Minibinder edits against a DUF458 domain-containing protein

The target is a DUF458 domain-containing protein, possibly one domain of it. Its site is a largely hydrophobic face of β-strands, bordered by loops and a helical stretch.

Target sequence: MNDEIINNGHFFSPSKGNLSFGQVIKEIKSYIQEQPEFFYDIVVGCDSPSSDKPFFPIAIVVLRTGAGGRFFLKKMHYPDNFLKRFAHINWKNRILQEVYLSCELALSLRETLEKEFGKATSTFNYQFQYIHADVGEVGKTKEMVKEVVGLIRSNGFEPCIKPRSFAATVVADRYT

Starting binder, a three-helix design of 63 residues: MSLFEQREALVEEFEETGDEEVKQEFFEVVQEAFAEYGKDPEKVKIIVSALLSLLSKKDFKEN

Modelled complex:
């Protein structure tokens, strides 16, 4: 169900506008091939608002190490019936949905890039190992860290979770 | 002004105005941040978090 939504929607690129998933793949290939001497790091993350009816923003980030990056953005929306599972008291379900969406997109992206590059990672210097997850060792999400880490690793990725000091930075983002 | 301070100011300005020019300026700051800090994994985490935080705003519109 969710695979088709991720693969058939539009991504937004600030420089290129709305792109299909296939067009995102082409842009990533072009970006890497333009300056193949750099090392590239591809990262996927999803971070939804704490809400009774959340939507799920997802980012694909392609870092040209030390020289810049590109990003492709999408918001996932669901019918109200599906959103009931993410009510405030069920905040853990929202976190798991973020991880599920990130993993589904990341798997599709990795598979498609390997097909397009022909496993030619020796030809192009990139890695795609990390999924960002909105959990940390401090705060209410602490109890989910092991479950989230396990889920991400079982899909063949490594988690980037919030560092202990990162929580203070994120809280400061909410101006009062 | 540090990148962290620029990010917070632009997010707050966008929340107040919804201005397309402010949104575009935020994307430019993110691009500059990747160029300046892209070798530091901890700062990359912050930059990615800032990008996702902007997308979580209700009045953010994709074009």
């Amino acid at each position: 169900m969710n695979d088709e939504i991720i693969n058939n929607g539009h991504f937004f690129s600030p420089s290129k506008g709305n792109l299909s998933f296939g067009q995102v793949i082409k842009e990533i290939k072009s970006y890497i091939q333009e300056q193949p001497e750099f090392f590239y790091d591809i990262v996927v993350g999803c971070d939804s608002p704490s809400s009774d009816k959340p939507f799920f923003p997802i980012a694909i980030v392609v870092l040209r190490t030390g020289a810049g990056g590109r990003f492709f953005l999408k918001k996932m929306h669901y019918p109200d019936n599906f959103l009931k599972r993410f009510a405030h008291i069920n905040w853990k379900n929202r976190i798991l949905q973020e991880v599920y969406l990130s993993c589904e997109l990341a798997l599709s992206l990795r598979e498609t890039l390997e097909k397009e590059f022909g496993k030619a990672t020796s030809t192009f210097n990139y890695q795609f190992q990390y999924i960002h997850a909105d959990v940390g060792e401090v705060g209410k999400t602490k109890e989910m860290v092991k479950e989230v880490v396990g889920l991400i690793r079982s899909n063949g990725f490594e988690p980037c979770i919030k560092p202990r000091s990162f929580a203070a930075t994120v809280v400061a983002d909410r101006y009062t | 002004m540090s990148l962290f301070e620029q990010r917070e100011a632009l997010v707050e300005e966008f929340e107040e105005t919804g201005d397309e020019e402010v949104k575009q300026e935020f994307f430019e700051v993110v691009q500059e941040a990747f160029a300046e800090y892209g070798k530091d994994p901890e700062k990359v985490k912050i930059i990615v978090s800032a990008l996702l935080s902007l997308l979580s705003k209700k009045d953010f519109k994709e074009n």

Every structure and every effect on binding described here comes from computation, not measurement. Each variant is made from the running best, initially the starting binder.

(1) Variant L51F leads to a predicted loss of affinity. L51, in binder helix 3, rests against target F71 and L73. The variant cannot be placed reliably on the target, so its contacts are unknown, but a rigid ring may be too bulky for this spot.

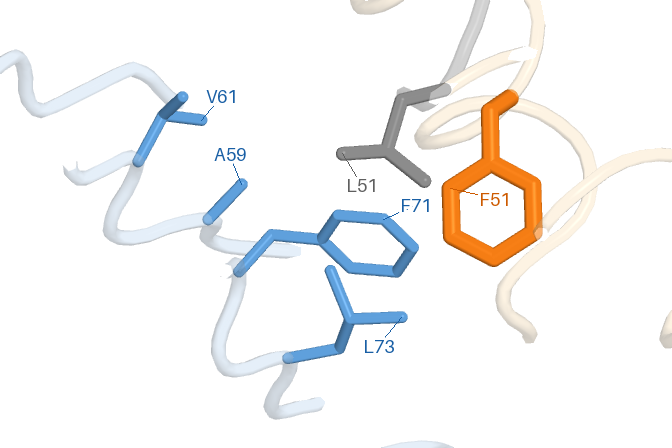
L51F overlaid on the earlier pose near target A59, V61, F71 and L73, with the old side chain gray, the new one orange and target residues blue. Here and below, any dashes link polar atoms that lie close in one sampled model; the description keeps to bonds found in a majority of the models.

(2) Variant K57W, modelled against the target, shows a loss in affinity. Binder loop residue K57 only grazes target F55 and K75, and the variant has no dependable binding geometry. Such light contacts do not explain the loss.

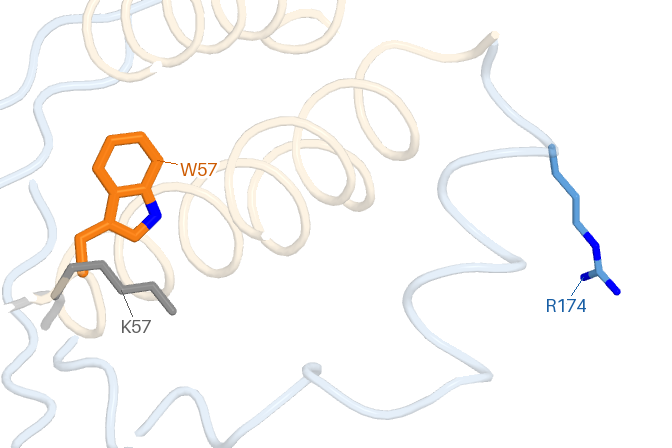
K57W with target R174.

(3) Of the running best and the E12Q variant, neither is predicted to be the better binder. Position 12 in binder helix 1 makes no lasting target contact with either side chain, so its charge seems dispensable. The edit is not kept.

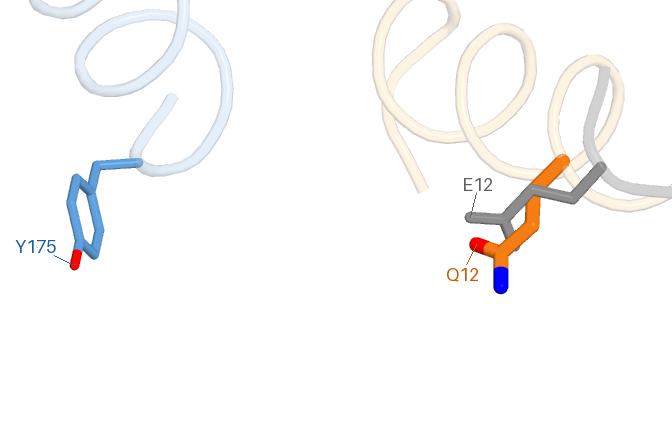
E12Q with target Y175.

(4) The F27Y variant is expected to bind more weakly than the running best. F27, in binder helix 2, nestles among target F12, P14, F71 and L73. The variant's placement is uncertain, but burying a hydroxyl in this nonpolar cluster could be costly.

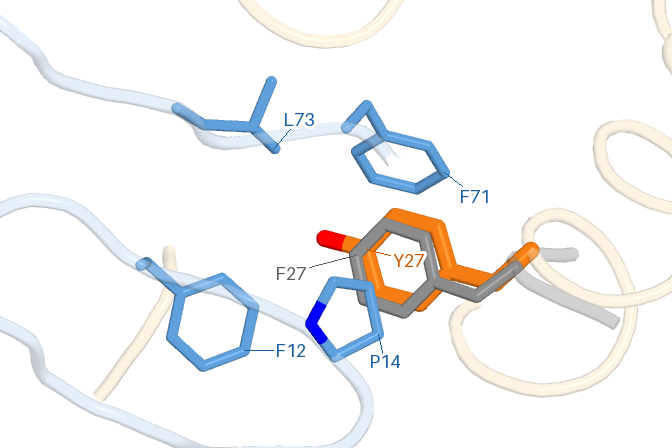
F27Y with target F12, P14, F71 and L73.

(5) Versus the running best, the L52Y variant is predicted to be the weaker binder. L52, in binder helix 3, lies on target strand residues G45, C46, D47, I58 and A59. No reliable pose emerges for tyrosine, which may need more room than the strands allow.

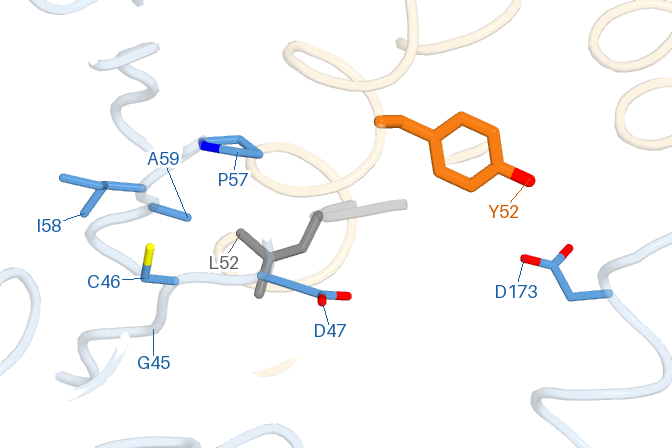
L52Y overlaid on the earlier pose near target G45, C46, D47, I58 and A59.

(6) Variant E12H leaves predicted affinity about level. Like glutamate and glutamine, histidine at binder position 12 finds no steady partner on the target, suggesting a tolerant position. E12 stays.

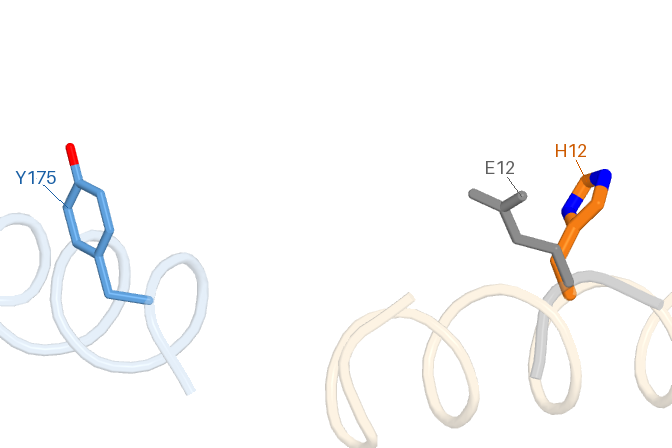
E12H with target Y175.

(7) Modelled against the target, variant L52F loses affinity. The fit of binder L52 against the target strands around G45 and A59 again gives way to an uncertain pose. Both aromatic replacements fare worse, which points to ring size or shape more than to tyrosine's hydroxyl.

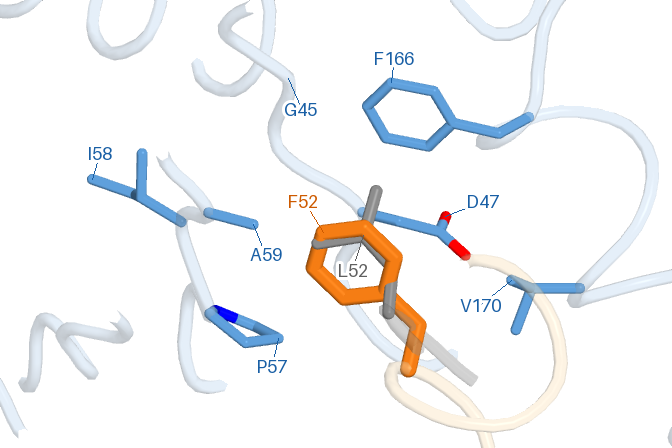
L52F with target G45, D47, I58, A59, F166 and V170.

(8) Of the running best and the variant with F4R and F34Y, the better predicted binder is the running best. F4, in binder helix 1, has no steady target contact, while F34 in helix 2 covers target V61, L63, G68 and G69. The variant's contacts are unresolved. A hydroxyl may suit that nonpolar patch poorly, but either edit could be responsible.

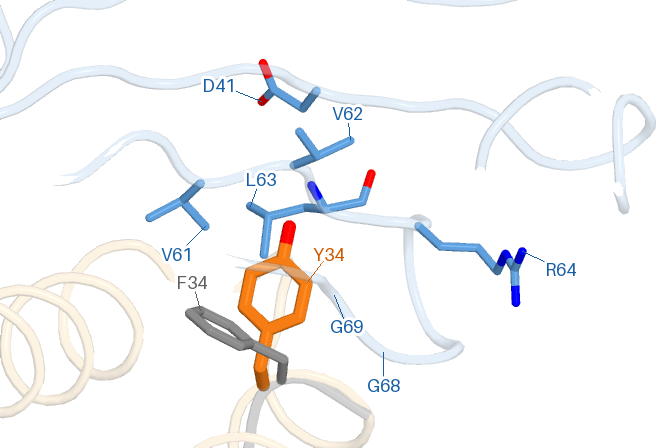
F34Y overlaid on the earlier pose near target V61, L63, G68 and G69.

(9) The variant with A35L and L55E is expected to show weaker binding than the running best. A35, in binder helix 2, just brushes target G66, A67 and G68. L55, in binder helix 3, sits against target P57 and L73, and its backbone hydrogen-bonds to target K75. A charge facing proline and leucine is a plausible liability, although the variant has no trustworthy pose and the two edits cannot be separated.

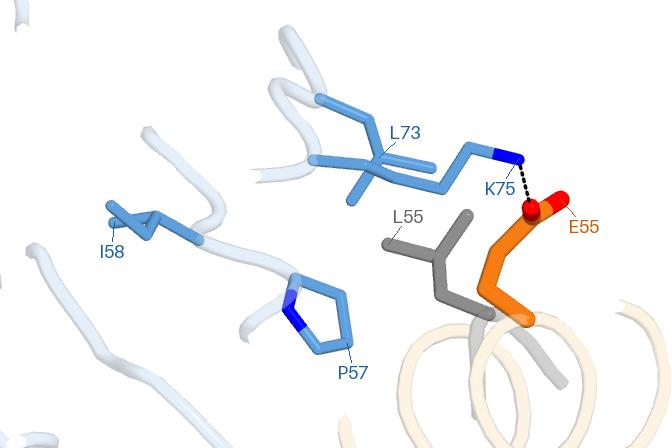
L55E with target P57, I58, L73 and K75.

(10) Versus the running best, the F4V variant is computed to be the weaker binder. Binder F4 has no persistent target contact here and the variant's placement is unclear, so contacts offer no explanation. The large ring may help support the binder's own fold.

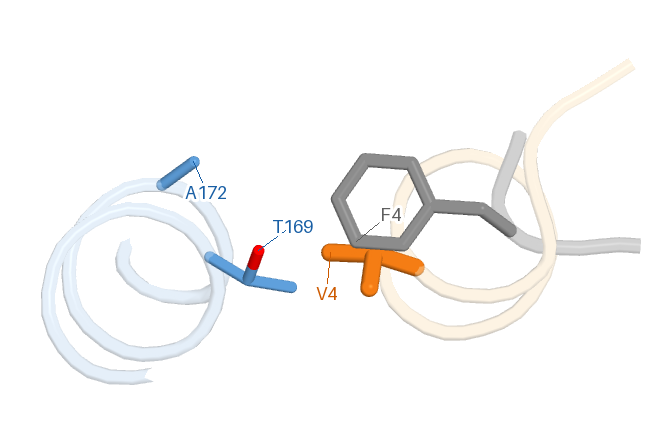
F4V overlaid on the earlier pose near target T169 and A172.

(11) Variant R7L brings a large predicted gain in affinity and becomes the running best. Neither side chain at this position in binder helix 1 touches the target steadily. Elsewhere, binder K39 gains contact with target T65 and binder L55 with target K75, while binder F34 loses target G69 and binder K45 loses target H132. These small shifts hardly explain the size of the gain. Leucine may act indirectly, by improving how the binder's helices pack together.

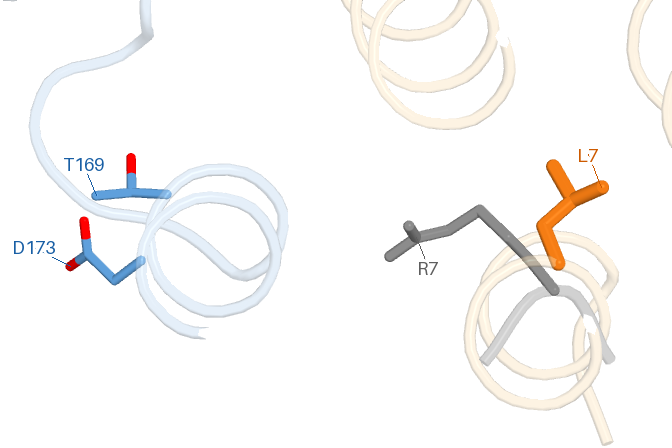
R7L with target T169 and D173.

(12) Variant Q31N, modelled against the target, shows essentially no change in affinity. In the running best, Q31 of binder helix 2 hydrogen-bonds to the backbone of target G69. The shorter asparagine only skims target G68, G69 and F71, so that bond appears to contribute little. Q31 is retained.

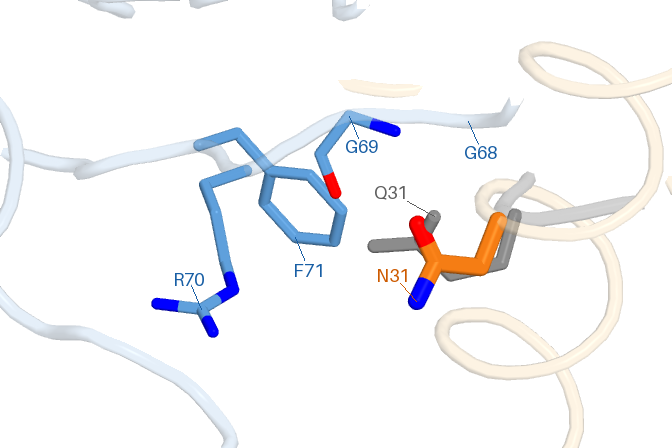
Q31N with target G68, G69, R70 and F71.

(13) Of the running best and the L51Q variant, the running best is predicted to bind far better. Binder L51 offers a nonpolar surface to target F71 and L73, whereas the variant finds no convincing pose. Burying an amide there would probably strip away its water without supplying hydrogen-bond partners.

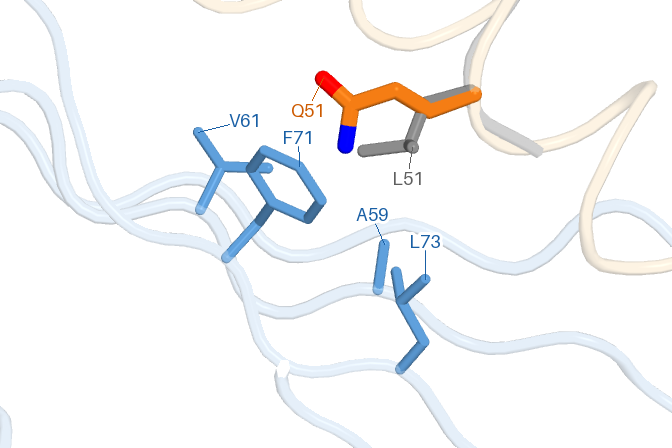
L51Q overlaid on the earlier pose near target A59, V61, F71 and L73.

(14) The variant with Q31Y and L51T is expected to bind far more weakly than the running best. It replaces both the glutamine bonded to target G69 and the leucine against target F71 and L73, and its own contacts cannot be established. A small polar threonine would fit the pattern of losses at binder position 51, but the bulky tyrosine may also contribute.

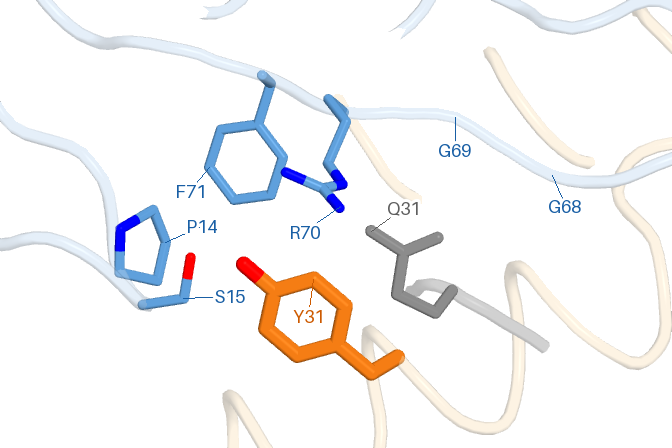
Q31Y with target P14, S15, G68, G69, R70 and F71.

(15) Versus the running best, the K45Y variant is predicted to be the stronger binder, and the edit is carried forward with R7L. K45, in binder helix 3, touches target C160 and makes a backbone hydrogen bond to target Y130. Tyrosine instead spreads across target H132, C160, I161, K162, P163 and F166, and hydrogen-bonds to the backbones of A133 and K162. This recess seems to suit a ring with a polar tip. Binder S2, E5 and E42 also gain contact with target D173, R174 and P163 respectively, while binder K39 loses target G66.

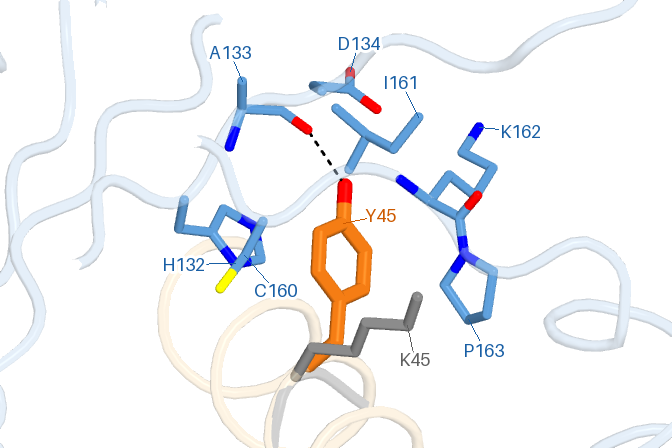
K45Y with target H132, A133, C160, I161, K162 and P163.

(16) The variant with L55V and E62V gives a predicted affinity gain, and both edits are kept. Binder V55 preserves leucine's contacts with target P57 and L73 and the backbone hydrogen bond to target K75, but no longer packs against that lysine. In the binder's tail, position 62 moves from target K75 to F12, a natural partner for valine. Binder N63 gains a backbone-to-backbone hydrogen bond with target H10, while packing is lost between binder F4 and target T169 and between binder F60 and target K75. The tail may be better seated, though neither edit can be credited alone.

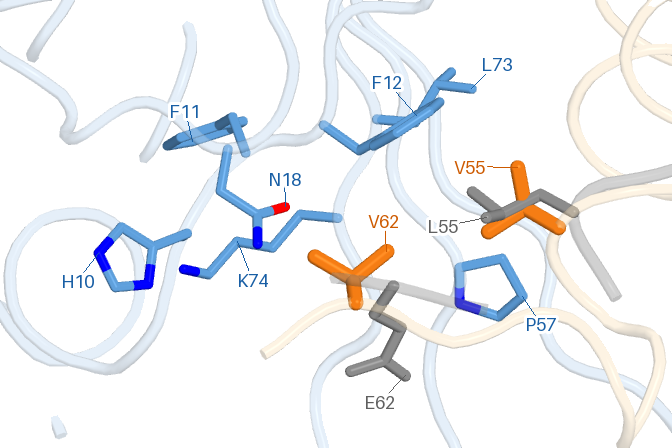
L55V and E62V with target H10, F12, P57 and L73.

(17) Modelled against the target, the variant with E5W and N63T shows about the same affinity and is not adopted. In binder helix 1, W5 still touches target R174 but gives up glutamate's salt bridge, and its backbone bonds to target D173. Binder T63 keeps the backbone pairing with target H10 and adds hydrogen bonding to target H10 and N18. Binder F4 gains a backbone bond to target D173 as binder Y37 loses its bond there, and binder S49 meets target F166. The gains and losses may simply cancel.

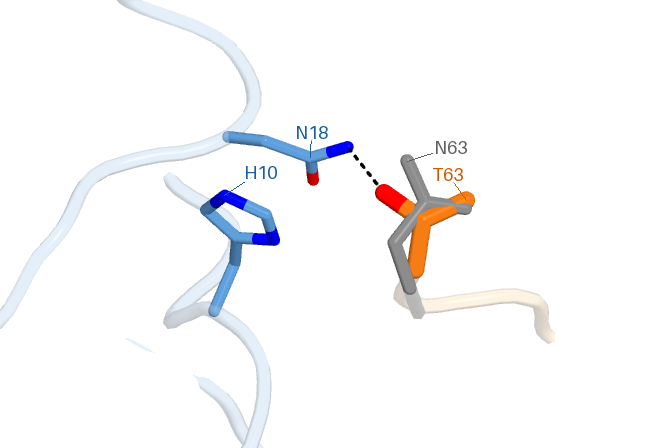
N63T with target H10 and N18.

(18) Of the running best and the F27V variant, the running best is the better predicted binder. Valine at binder position 27 still reaches target P14 and F71 but loses F12 and L73. Taken with F27Y, this suggests that the cluster needs a side chain both large and nonpolar.

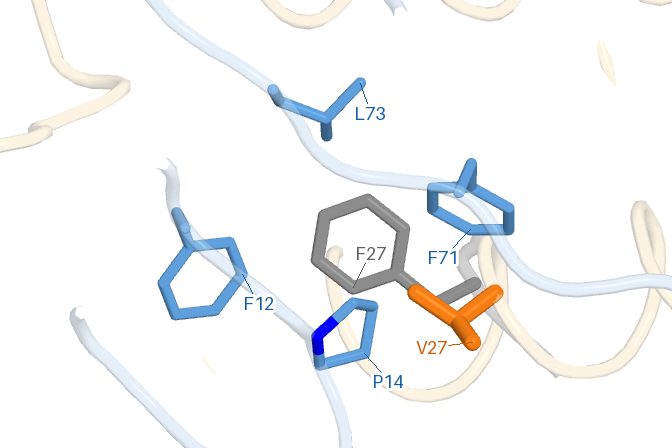
F27V with target F12, P14, F71 and L73.

The overall best is variant 16, carrying R7L, K45Y, L55V and E62V. Its interface is modelled with confidence, and it is predicted to bind far better than the starting binder.

Final sequence: MSLFEQLEALVEEFEETGDEEVKQEFFEVVQEAFAEYGKDPEKVYIIVSALLSLVSKKDFKVN

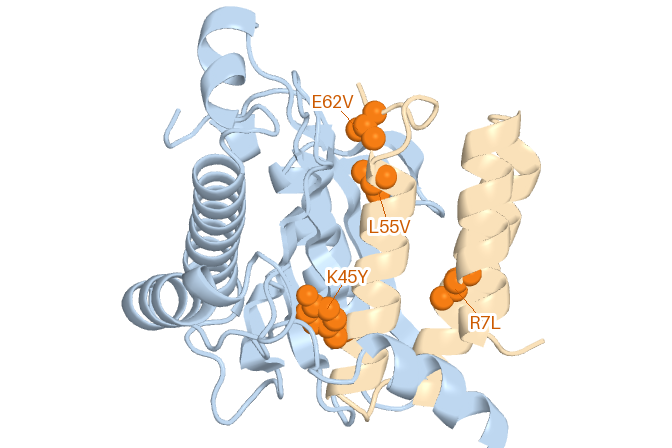
The final complex, with the target pale blue, the binder pale orange and side chains that differ from the start as orange spheres.

Against this target, the predictions favor a closely fitted hydrophobic center. Binder F27 and L51 cover target F71 and L73, binder L52 lies over target G45 and A59, and binder F34 covers target V61 and L63. They disfavor a hydroxyl or a much smaller side chain at binder position 27, aromatic rings at 51 or 52, and a polar side chain at 51. Binder F34Y and L55E also warrant caution, though each appears only alongside another edit.

Around that center, the predictions favor tyrosine at binder position 45, packed beside target H132 and P163 and bonded to the backbone of A133. They also favor valines together at binder positions 55 and 62, facing target P57 and L73, and target F12, respectively. Binder position 12 tolerates the edits tried, and 31 accepts asparagine. Sparse contact does not make a position free to change, however: the predictions prefer keeping binder F4 and K57, and strongly prefer leucine to arginine at position 7.